# A nanobody against a FAS1-like dehydratase domain

A proline, set in a short loop between a glycine and a phenylalanine, is the landmark of this site, with strands and helices around it. The target was a FAS1-like dehydratase domain-containing protein from a Myxococcales bacterium, and the binder was a nanobody of 113 residues. All structures and binding changes described here were predicted by computation, and none was observed in an experiment.

Target sequence: MAKAEEFVGREYGPFTYHVGHEKIREYASATKNSHPWHHDEAAAEAVGGLMAPPMFAVIPTFKPVIACVSDEELEIDLAKLVHGEQEFQFHRPIRAGDKLITTGCMETVREKGPMYFVKIRTTTTDGDGEAVVTGLWNLVIRI

Starting nanobody: DVQLQASGGGSVQAGGSLRLSCVASQNLRNIDFAGWYRQVPGSQRERVALIDSDVTLYAGSVEGRFTISRDNAKNSIYLQMNNLKPEDSAVYYCRAFSNGFYWGQGTQVTVSS

Computed backbone of the complex, before any changes:
Amino acid sequence: MAKAEEFVGREYGPFTYHVGHEKIREYASATKNSHPWHHDEAAAEAVGGLMAPPMFAVIPTFKPVIACVSDEELEIDLAKLVHGEQEFQFHRPIRAGDKLITTGCMETVREKGPMYFVKIRTTTTDGDGEAVVTGLWNLVIRI
Amino acid sequence: DVQLQASGGGSVQAGGSLRLSCVASQNLRNIDFAGWYRQVPGSQRERVALIDSDVTLYAGSVEGRFTISRDNAKNSIYLQMNNLKPEDSAVYYCRAFSNGFYWGQGTQVTVSS
Repeated sequence: MAKAEEFVGREYGPFTYHVGHEKIREYASATKNSHPWHHDEAAAEAVGGLMAPPMFAVIPTFKPVIACVSDEELEIDLAKLVHGEQEFQFHRPIRAGDKLITTGCMETVREKGPMYFVKIRTTTTDGDGEAVVTGLWNLVIRI
Repeated sequence: DVQLQASGGGSVQAGGSLRLSCVASQNLRNIDFAGWYRQVPGSQRERVALIDSDVTLYAGSVEGRFTISRDNAKNSIYLQMNNLKPEDSAVYYCRAFSNGFYWGQGTQVTVSS
């Protein structure tokens, strides 16, 4: 059985996600965000084109996070996930038409009592290698 | 039971070529990414090559000599290994991610001087 610290620094991916115009609109509608920058291409032209709301970033980054904690050598059971948080740092907005490439990295793993506290960093670039968004995911999983 | 079936290993002289194949079962269809790993006895498995829908990544020690590819119609992942060196000798494993990780069984590659 490998110790949790042996998993620190492991990278999982790549995961490619193609950002669709309709997916952005669907997400904005489903989350009750009526801002025209997420719905109306003409209105969004002044800000560089149709853009996703910030929390849209969950969509391209979720699978990389799942991969980080699904390594069978880690022996984490996702059914025991008790709590999860994420923060996103944008280097630019996610825009319709983007090709996003994300890698997940196990940044820290700490065992405290009956819980694992896992921090995962996701790094997302576009097809030209330019940084788009960095995610920090904090998960609490019962042992 | 077997979700990934790796094959194509064998013995070859240095400078030679081999092509490894990894066939995924029909139940394992929506593979997000896959790759090849290798292991020398007494060492940790090391990543050799990864592929998703658009991107390939290689370990520095094999870049320019190895090519990973996939054939979605055959649900298969391949590793073309050219200009093989004795240090490439190892057991090679394929791995895939689709709502969890799956490993193939190993296939031995032996490169003699």

Residues were numbered sequentially along each chain, without an antibody numbering scheme. Every substitution was made in the binder, and each trial was built on the running best and compared with it. The starting design could not be placed on the target with confidence.

## The CDR loops

Trial 1 combined F33M in CDR1, L50F in CDR2, and R95L and G100S in CDR3. Predicted binding was reduced. Neither the starting design nor the variant had a reliable placement, so there were no contacts to explain the decline. The set was dropped.

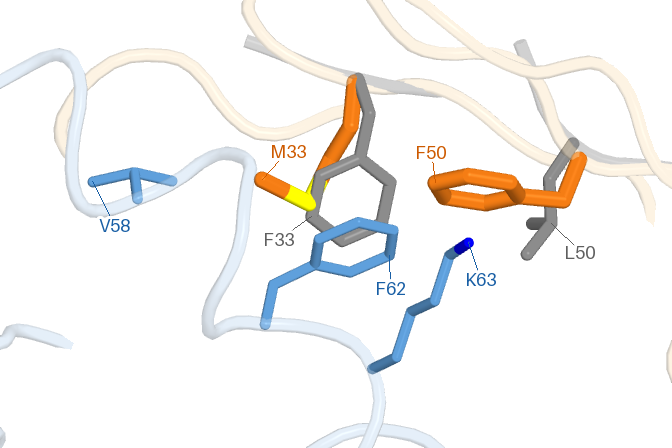
F33M and L50F near target V58, F62 and K63, with the old binder laid onto the new pose, old side chains in gray, new ones in orange and target residues in blue. The close-ups each come from a single predicted structure, whose polar contacts are dashed; a bond that most other predictions lack is treated as absent in the text.

Trial 2 made D32S and F33L in CDR1 together with S53Q and D54V in CDR2, and predicted binding was weaker. The set removed two negative charges and an aromatic ring, but with the binding mode still unresolved, no particular change could be blamed. The starting design remained the running best.

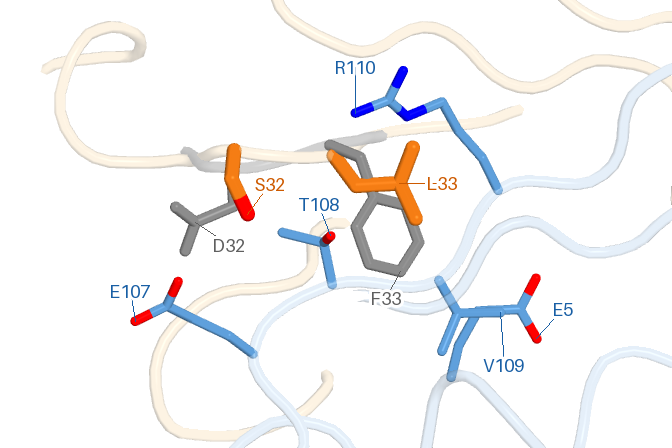
F33L and D32S near target E5, E107, T108, V109 and R110, with the old binder laid onto the new pose.

Trial 3 made F33Y alone, in CDR1. Predicted binding was greatly improved, and the nanobody now took up a well-defined position. Its Y33 lay against target Y12, G13 and F15 and formed a hydrogen bond to the backbone of G13. Tyrosine differs from phenylalanine only by a hydroxyl, and glycine, having no side chain, leaves its backbone easy to reach. The ring probably suited the aromatic neighbours while the hydroxyl fixed it in one orientation. F33Y was carried forward.

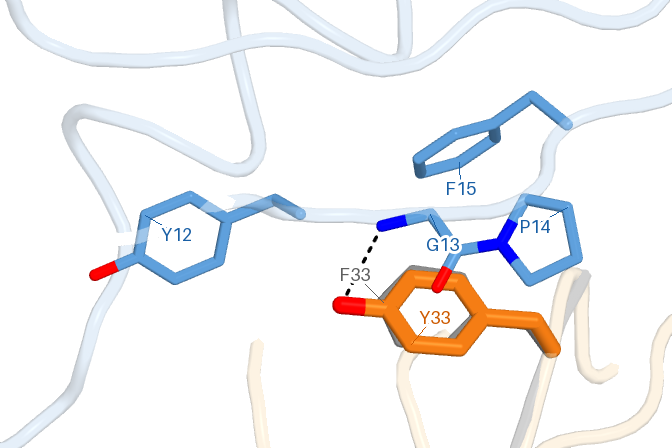
F33Y beside target Y12, G13, P14 and F15.

## CDR3 and the helical side of the site

Trial 4 tested F97S in CDR3, which left predicted binding much weaker. Binder F97 had rested on target F15 and on the helix residues I66 and A67, a nonpolar patch. With serine there, the complex could no longer be modelled confidently. A small polar side chain probably could not cover the surface that the ring had buried, so F97 was retained.

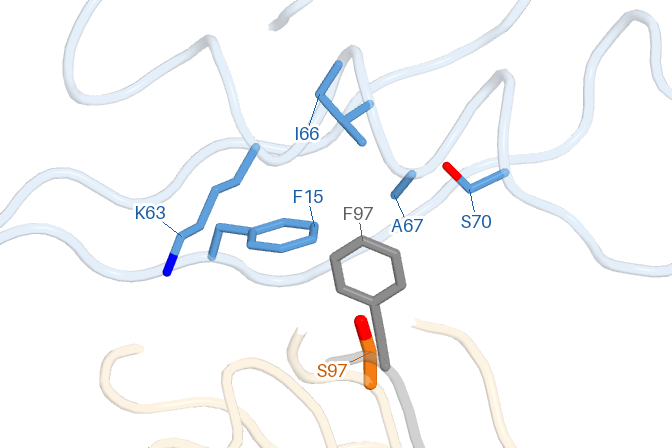
F97S laid onto the earlier pose, near target F15, K63, I66, A67 and S70.

Trial 5 brought together Y33N in CDR1, S53Y and V55M in CDR2, and F97P in CDR3. Predicted binding was sharply reduced, and the placement became uncertain. Beforehand, binder Y33 had held the target's Y12 to F15 stretch and F97 had covered F15, I66 and A67. Binder V55 had sat against target P14 and I101, while S53 only grazed T16. Losing both rings was a plausible cause, although the CDR2 changes could also have contributed. None was kept.

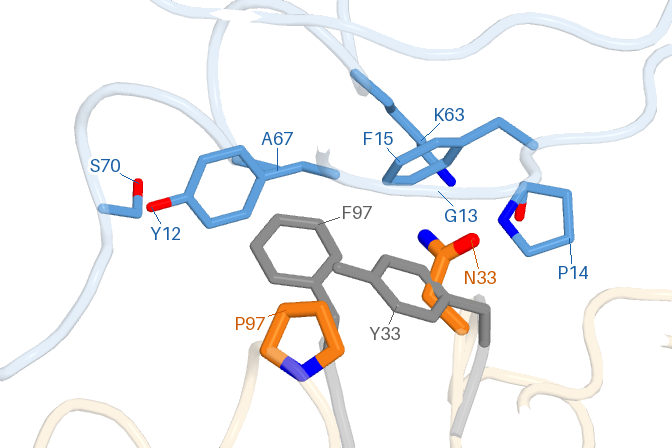
Y33N and F97P laid onto the earlier pose, near target Y12, G13, P14, F15, K63 and A67.

In trial 6 the substitutions were D32Y in CDR1, S53D in CDR2, and R95M and F101Q in CDR3. Predicted binding was far weaker, with no dependable pose. Binder D32 had touched target F15 and formed a salt bridge with K63, and binder R95 had paired with the acidic D71 and E72. Binder F101 had nestled against target Y12, A67, S70 and D71, whereas S53 had hardly been involved. The set removed complementary charges and a packed ring at once, so their separate costs stayed unknown. It was discarded.

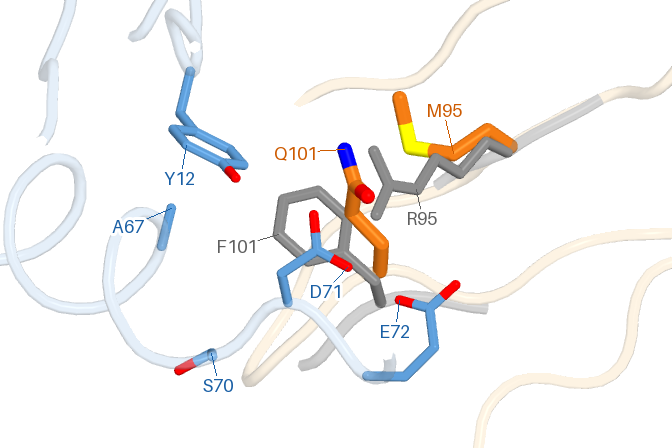
F101Q and R95M laid onto the earlier pose, near target Y12, A67, S70, D71 and E72.

Trial 7 tried F97W in CDR3, and predicted binding was again greatly reduced. The contacts of binder F97 with target F15, I66 and A67 gave way to an unresolved complex. Tryptophan is aromatic and largely nonpolar, so those properties alone were evidently insufficient. Taken with the serine result, this suggested a space that fitted a single six-membered ring better than something much smaller or larger. The running best kept F97.

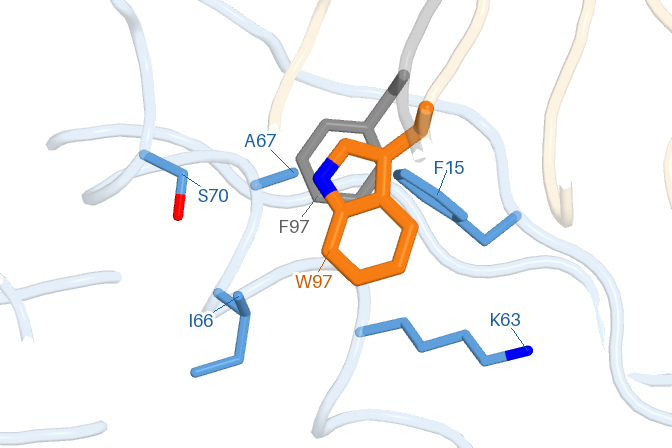
F97W near target F15, K63, I66, A67 and S70.

## From the strands to the central loop

Trial 8 made D54E in CDR2. Predicted binding was improved. Binder D54 had lain against target T16 and K99 and formed a hydrogen bond to H18. Glutamate kept that bond, packed against H18 and K99 instead, and gained a salt bridge with K99. Since the charge was the same, the likely benefit was reach: an extra methylene let the carboxylate meet the lysine without giving up the histidine. D54E joined the running best.

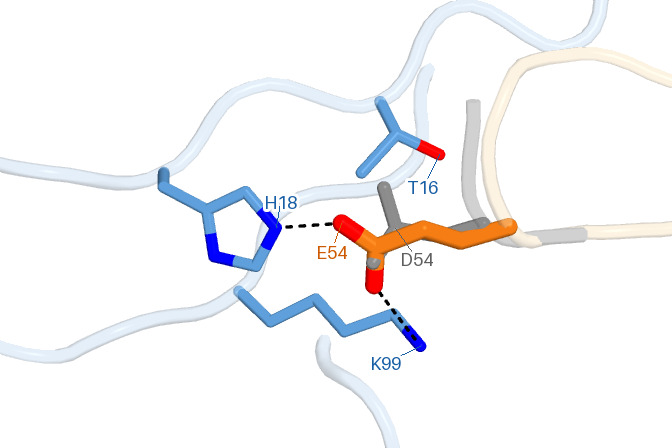
D54E near target T16, H18 and K99.

Trial 9 put Y33R into CDR1, and predicted binding became much weaker. The tyrosine's packing on target Y12, G13 and F15 and its bond to the G13 backbone were gone, and no trustworthy pose replaced them. Arginine can donate hydrogen bonds, but it is flexible and charged, and this stretch of the target offered it no acidic partner. A rigid ring appeared to suit the spot better, and Y33 stayed.

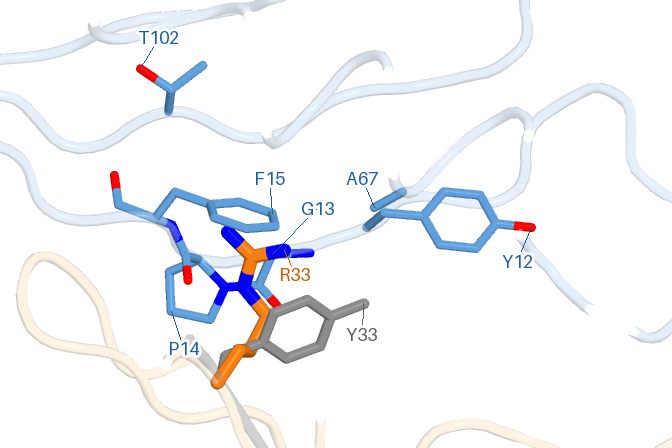
Y33R laid onto the earlier pose, near target Y12, G13, P14, F15, A67 and T102.

Trial 10 tested F101W in CDR3. Predicted binding was heavily reduced. Binder F101 had fitted between target Y12 on the strand and A67, S70 and D71 on the helical side, but the tryptophan variant could not be positioned reliably. As at binder position 97, the larger ring system may have been too bulky for the available space. The substitution was dropped.

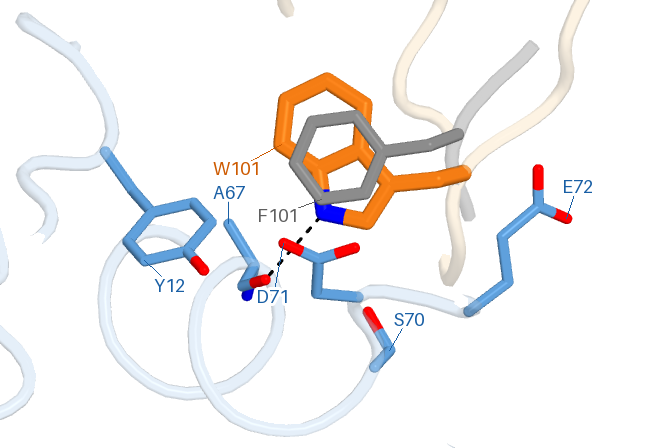
F101W near target Y12, A67, S70, D71 and E72.

Trial 11 combined R29N and A34M in CDR1, D52N in CDR2 and F97Y in CDR3, and predicted binding was stronger. Binder positions 29 and 34 had no lasting contact with the target before or after. Binder D52 had packed on target P14 and formed hydrogen bonds to T16, including its backbone. N52 kept the packing and a bond to T16, but its backbone partner became P14. That shift made chemical sense, because an amide can donate a hydrogen bond to a carbonyl and a charged carboxylate cannot. Binder Y97 stayed on target F15 and A67 but lost I66.

Elsewhere, binder Q44 gained packing on target F7, and binder R45 gained a backbone hydrogen bond to target R10. Less favorably, binder R95 came close to the like-charged R10, and binder E54 stopped packing on H18. No single substitution could be credited with the net gain, and all four were carried forward.

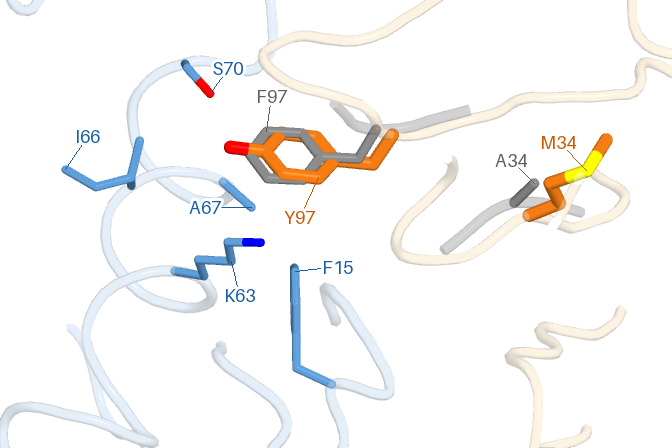
F97Y and A34M, with target F15, K63, I66, A67 and S70.

## CDR1 and its neighbours

Trial 12 made L28I in CDR1, and predicted binding was essentially unchanged. Neither leucine nor isoleucine touched the target consistently, as might be expected of a neutral swap away from the interface. Binder Y33 lost the packing on target P14 that it had in the running best, without an evident cost. L28 was retained.

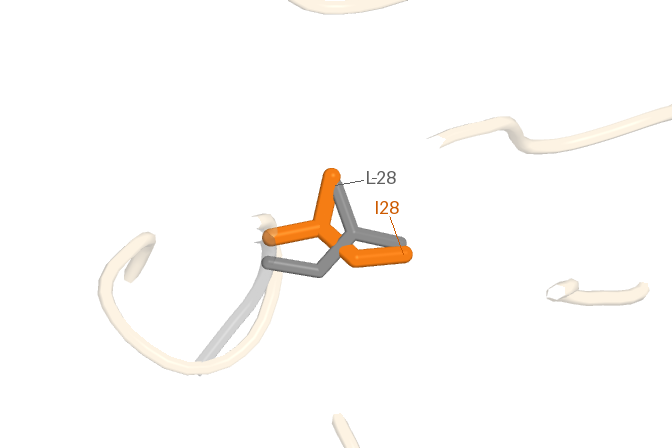
L28I, with no target residue close enough to be drawn.

Trial 13 tested Y33F in CDR1. Predicted binding was reduced. Phenylalanine still lay against target Y12, G13 and F15, but the hydrogen bond to the G13 backbone and the packing on P14 disappeared. Binder D32 also stopped packing on target K63. The pose survived, unlike in the starting design, which suggested that the substitutions adopted since then helped to hold it. The comparison again pointed to the value of the hydroxyl, and Y33 was kept.

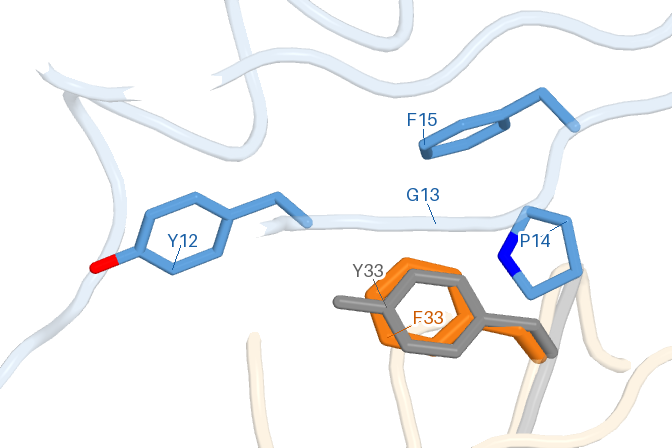
Y33F beside target Y12, G13, P14 and F15.

Trial 14 joined D32E and Y33F in CDR1 with L50R in CDR2 and R95Y in CDR3. Predicted binding was far weaker, and the binding mode was lost. Binder D32 had been paired with target K63, Y33 had been bonded to G13, and L50 had only brushed E11, G13 and P14. Replacing binder R95 removed its possible repulsion with target R10, but also its salt bridges to D71 and E72. Y33F alone had cost less, so the other changes probably added to the damage. The set was not adopted.

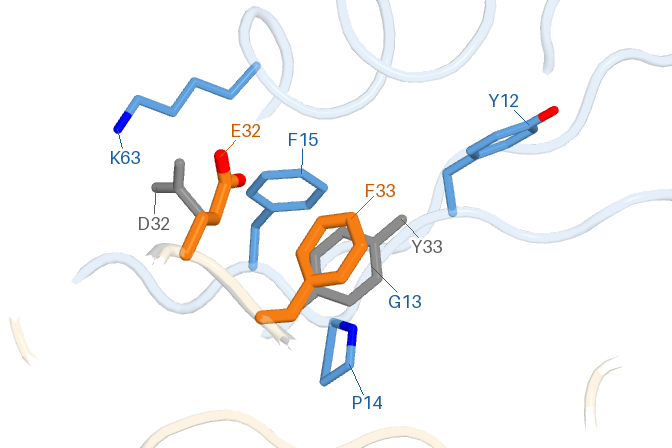
Y33F and D32E laid onto the earlier pose, near target Y12, G13, P14, F15 and K63.

Trial 15 introduced S53I in CDR2, which gave weaker predicted binding. Neither side chain made a persistent contact with the target, and the only loss seen was the packing of binder D32 on target K63. The contacts did not clearly explain the result. A bulky, branched residue may have disturbed the loop between binder N52 and E54. Serine remained.

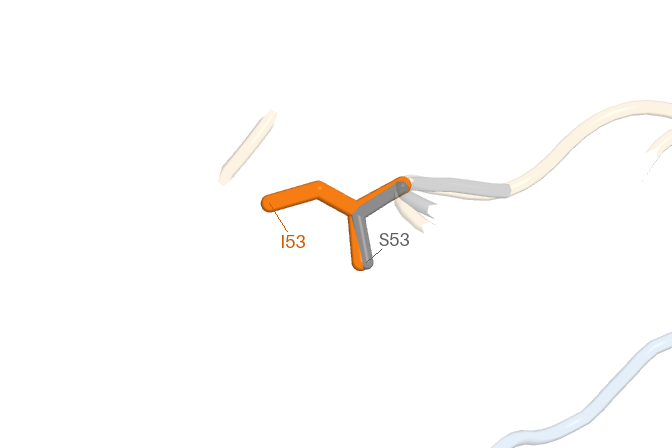
S53I, with no target residue close enough to be drawn.

Trial 16 combined Y33F in CDR1, E54K in CDR2, and R95Y and Y97T in CDR3. Predicted binding was greatly reduced, and no convincing placement emerged. Binder E54 had engaged target H18 and K99, so a lysine there would have faced another positive charge. The set also removed the Y33 hydroxyl that suited target G13, the R95 charge that matched D71 and E72, and the Y97 ring that covered F15 and A67. Any of these could have contributed, and the running best stood.

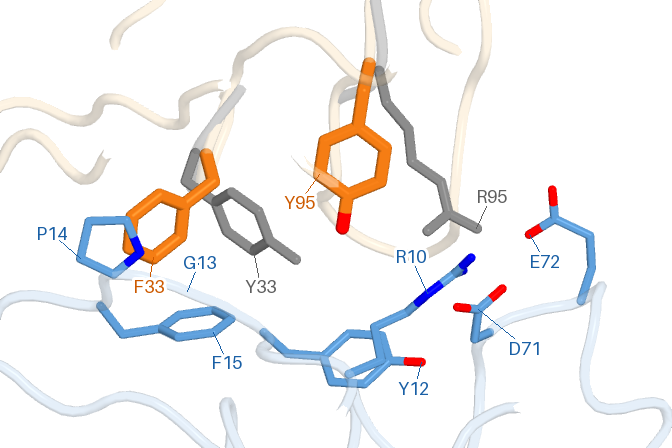
Y33F and R95Y laid onto the earlier pose, near target R10, Y12, G13, P14, F15, D71 and E72.

Trial 17 made D32P in CDR1, and predicted binding was much weaker. Binder D32 had packed on target F15 and K63 and formed a salt bridge with the lysine, whereas the proline variant had no settled pose. Proline both removed the charge and constrained the backbone next to binder Y33, and the trial could not separate those effects. D32 was retained.

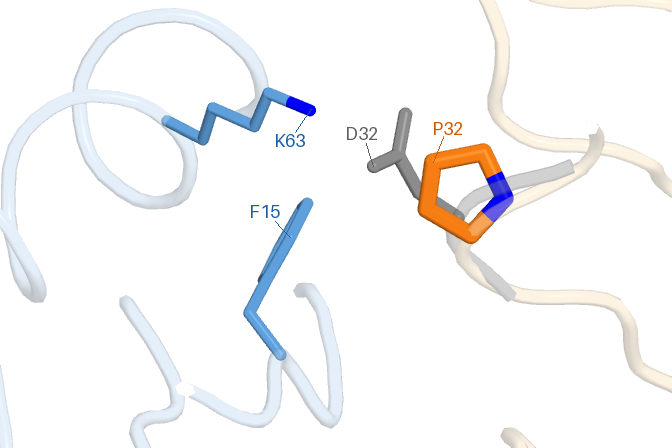
D32P laid onto the earlier pose, near target F15 and K63.

## The whole interface

The best design overall was the one from trial 11, carrying R29N, F33Y, A34M, D52N, D54E and F97Y. Its predicted binding was far stronger than that of the starting design, and its interface was modelled with confidence.

Final nanobody: DVQLQASGGGSVQAGGSLRLSCVASQNLNNIDYMGWYRQVPGSQRERVALINSEVTLYAGSVEGRFTISRDNAKNSIYLQMNNLKPEDSAVYYCRAYSNGFYWGQGTQVTVSS

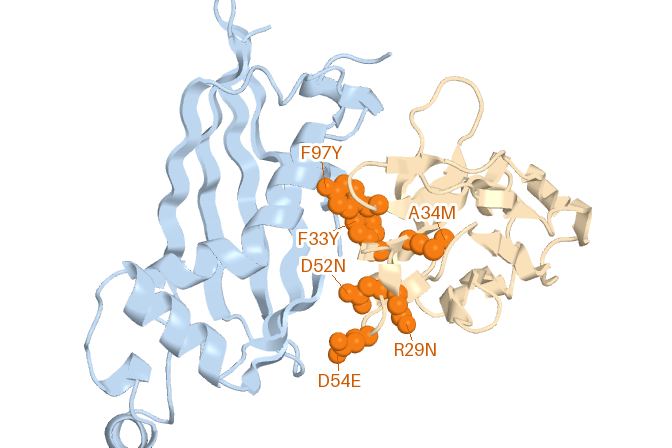
The final complex, with the target in pale blue, the binder in pale orange and the side chains that differ from the start as orange spheres.

The predictions favored a binder that wrapped the target's Y12 to F15 stretch in aromatic rings. Position 33 was best served by tyrosine, which combined packing with a bond to the G13 backbone. Position 97 accepted phenylalanine or tyrosine against target F15 and A67, and phenylalanine suited position 101 against Y12 and the helix. Binder N52, V55 and L57 covered target P14, with N52 adding hydrogen bonds to P14 and T16.

Around that core, the predictions favored matched charges: binder D32 for target K63, the longer glutamate at position 54 for H18 and K99, and R95 for D71 and E72, although R95 was only ever replaced alongside other changes. The framework extended the modelled interface through residues that were never varied, with binder Q44 meeting target E6 and F7, R45 meeting R10 and E73, R47 meeting E11, and W103 meeting E72 and E73.

The predictions argued against tryptophan at binder positions 97 and 101, serine at 97, arginine or loss of the hydroxyl at 33, proline at 32 and isoleucine at 53. Above all, they favored single six-membered rings in the core, with polar groups long enough to reach their partners around it.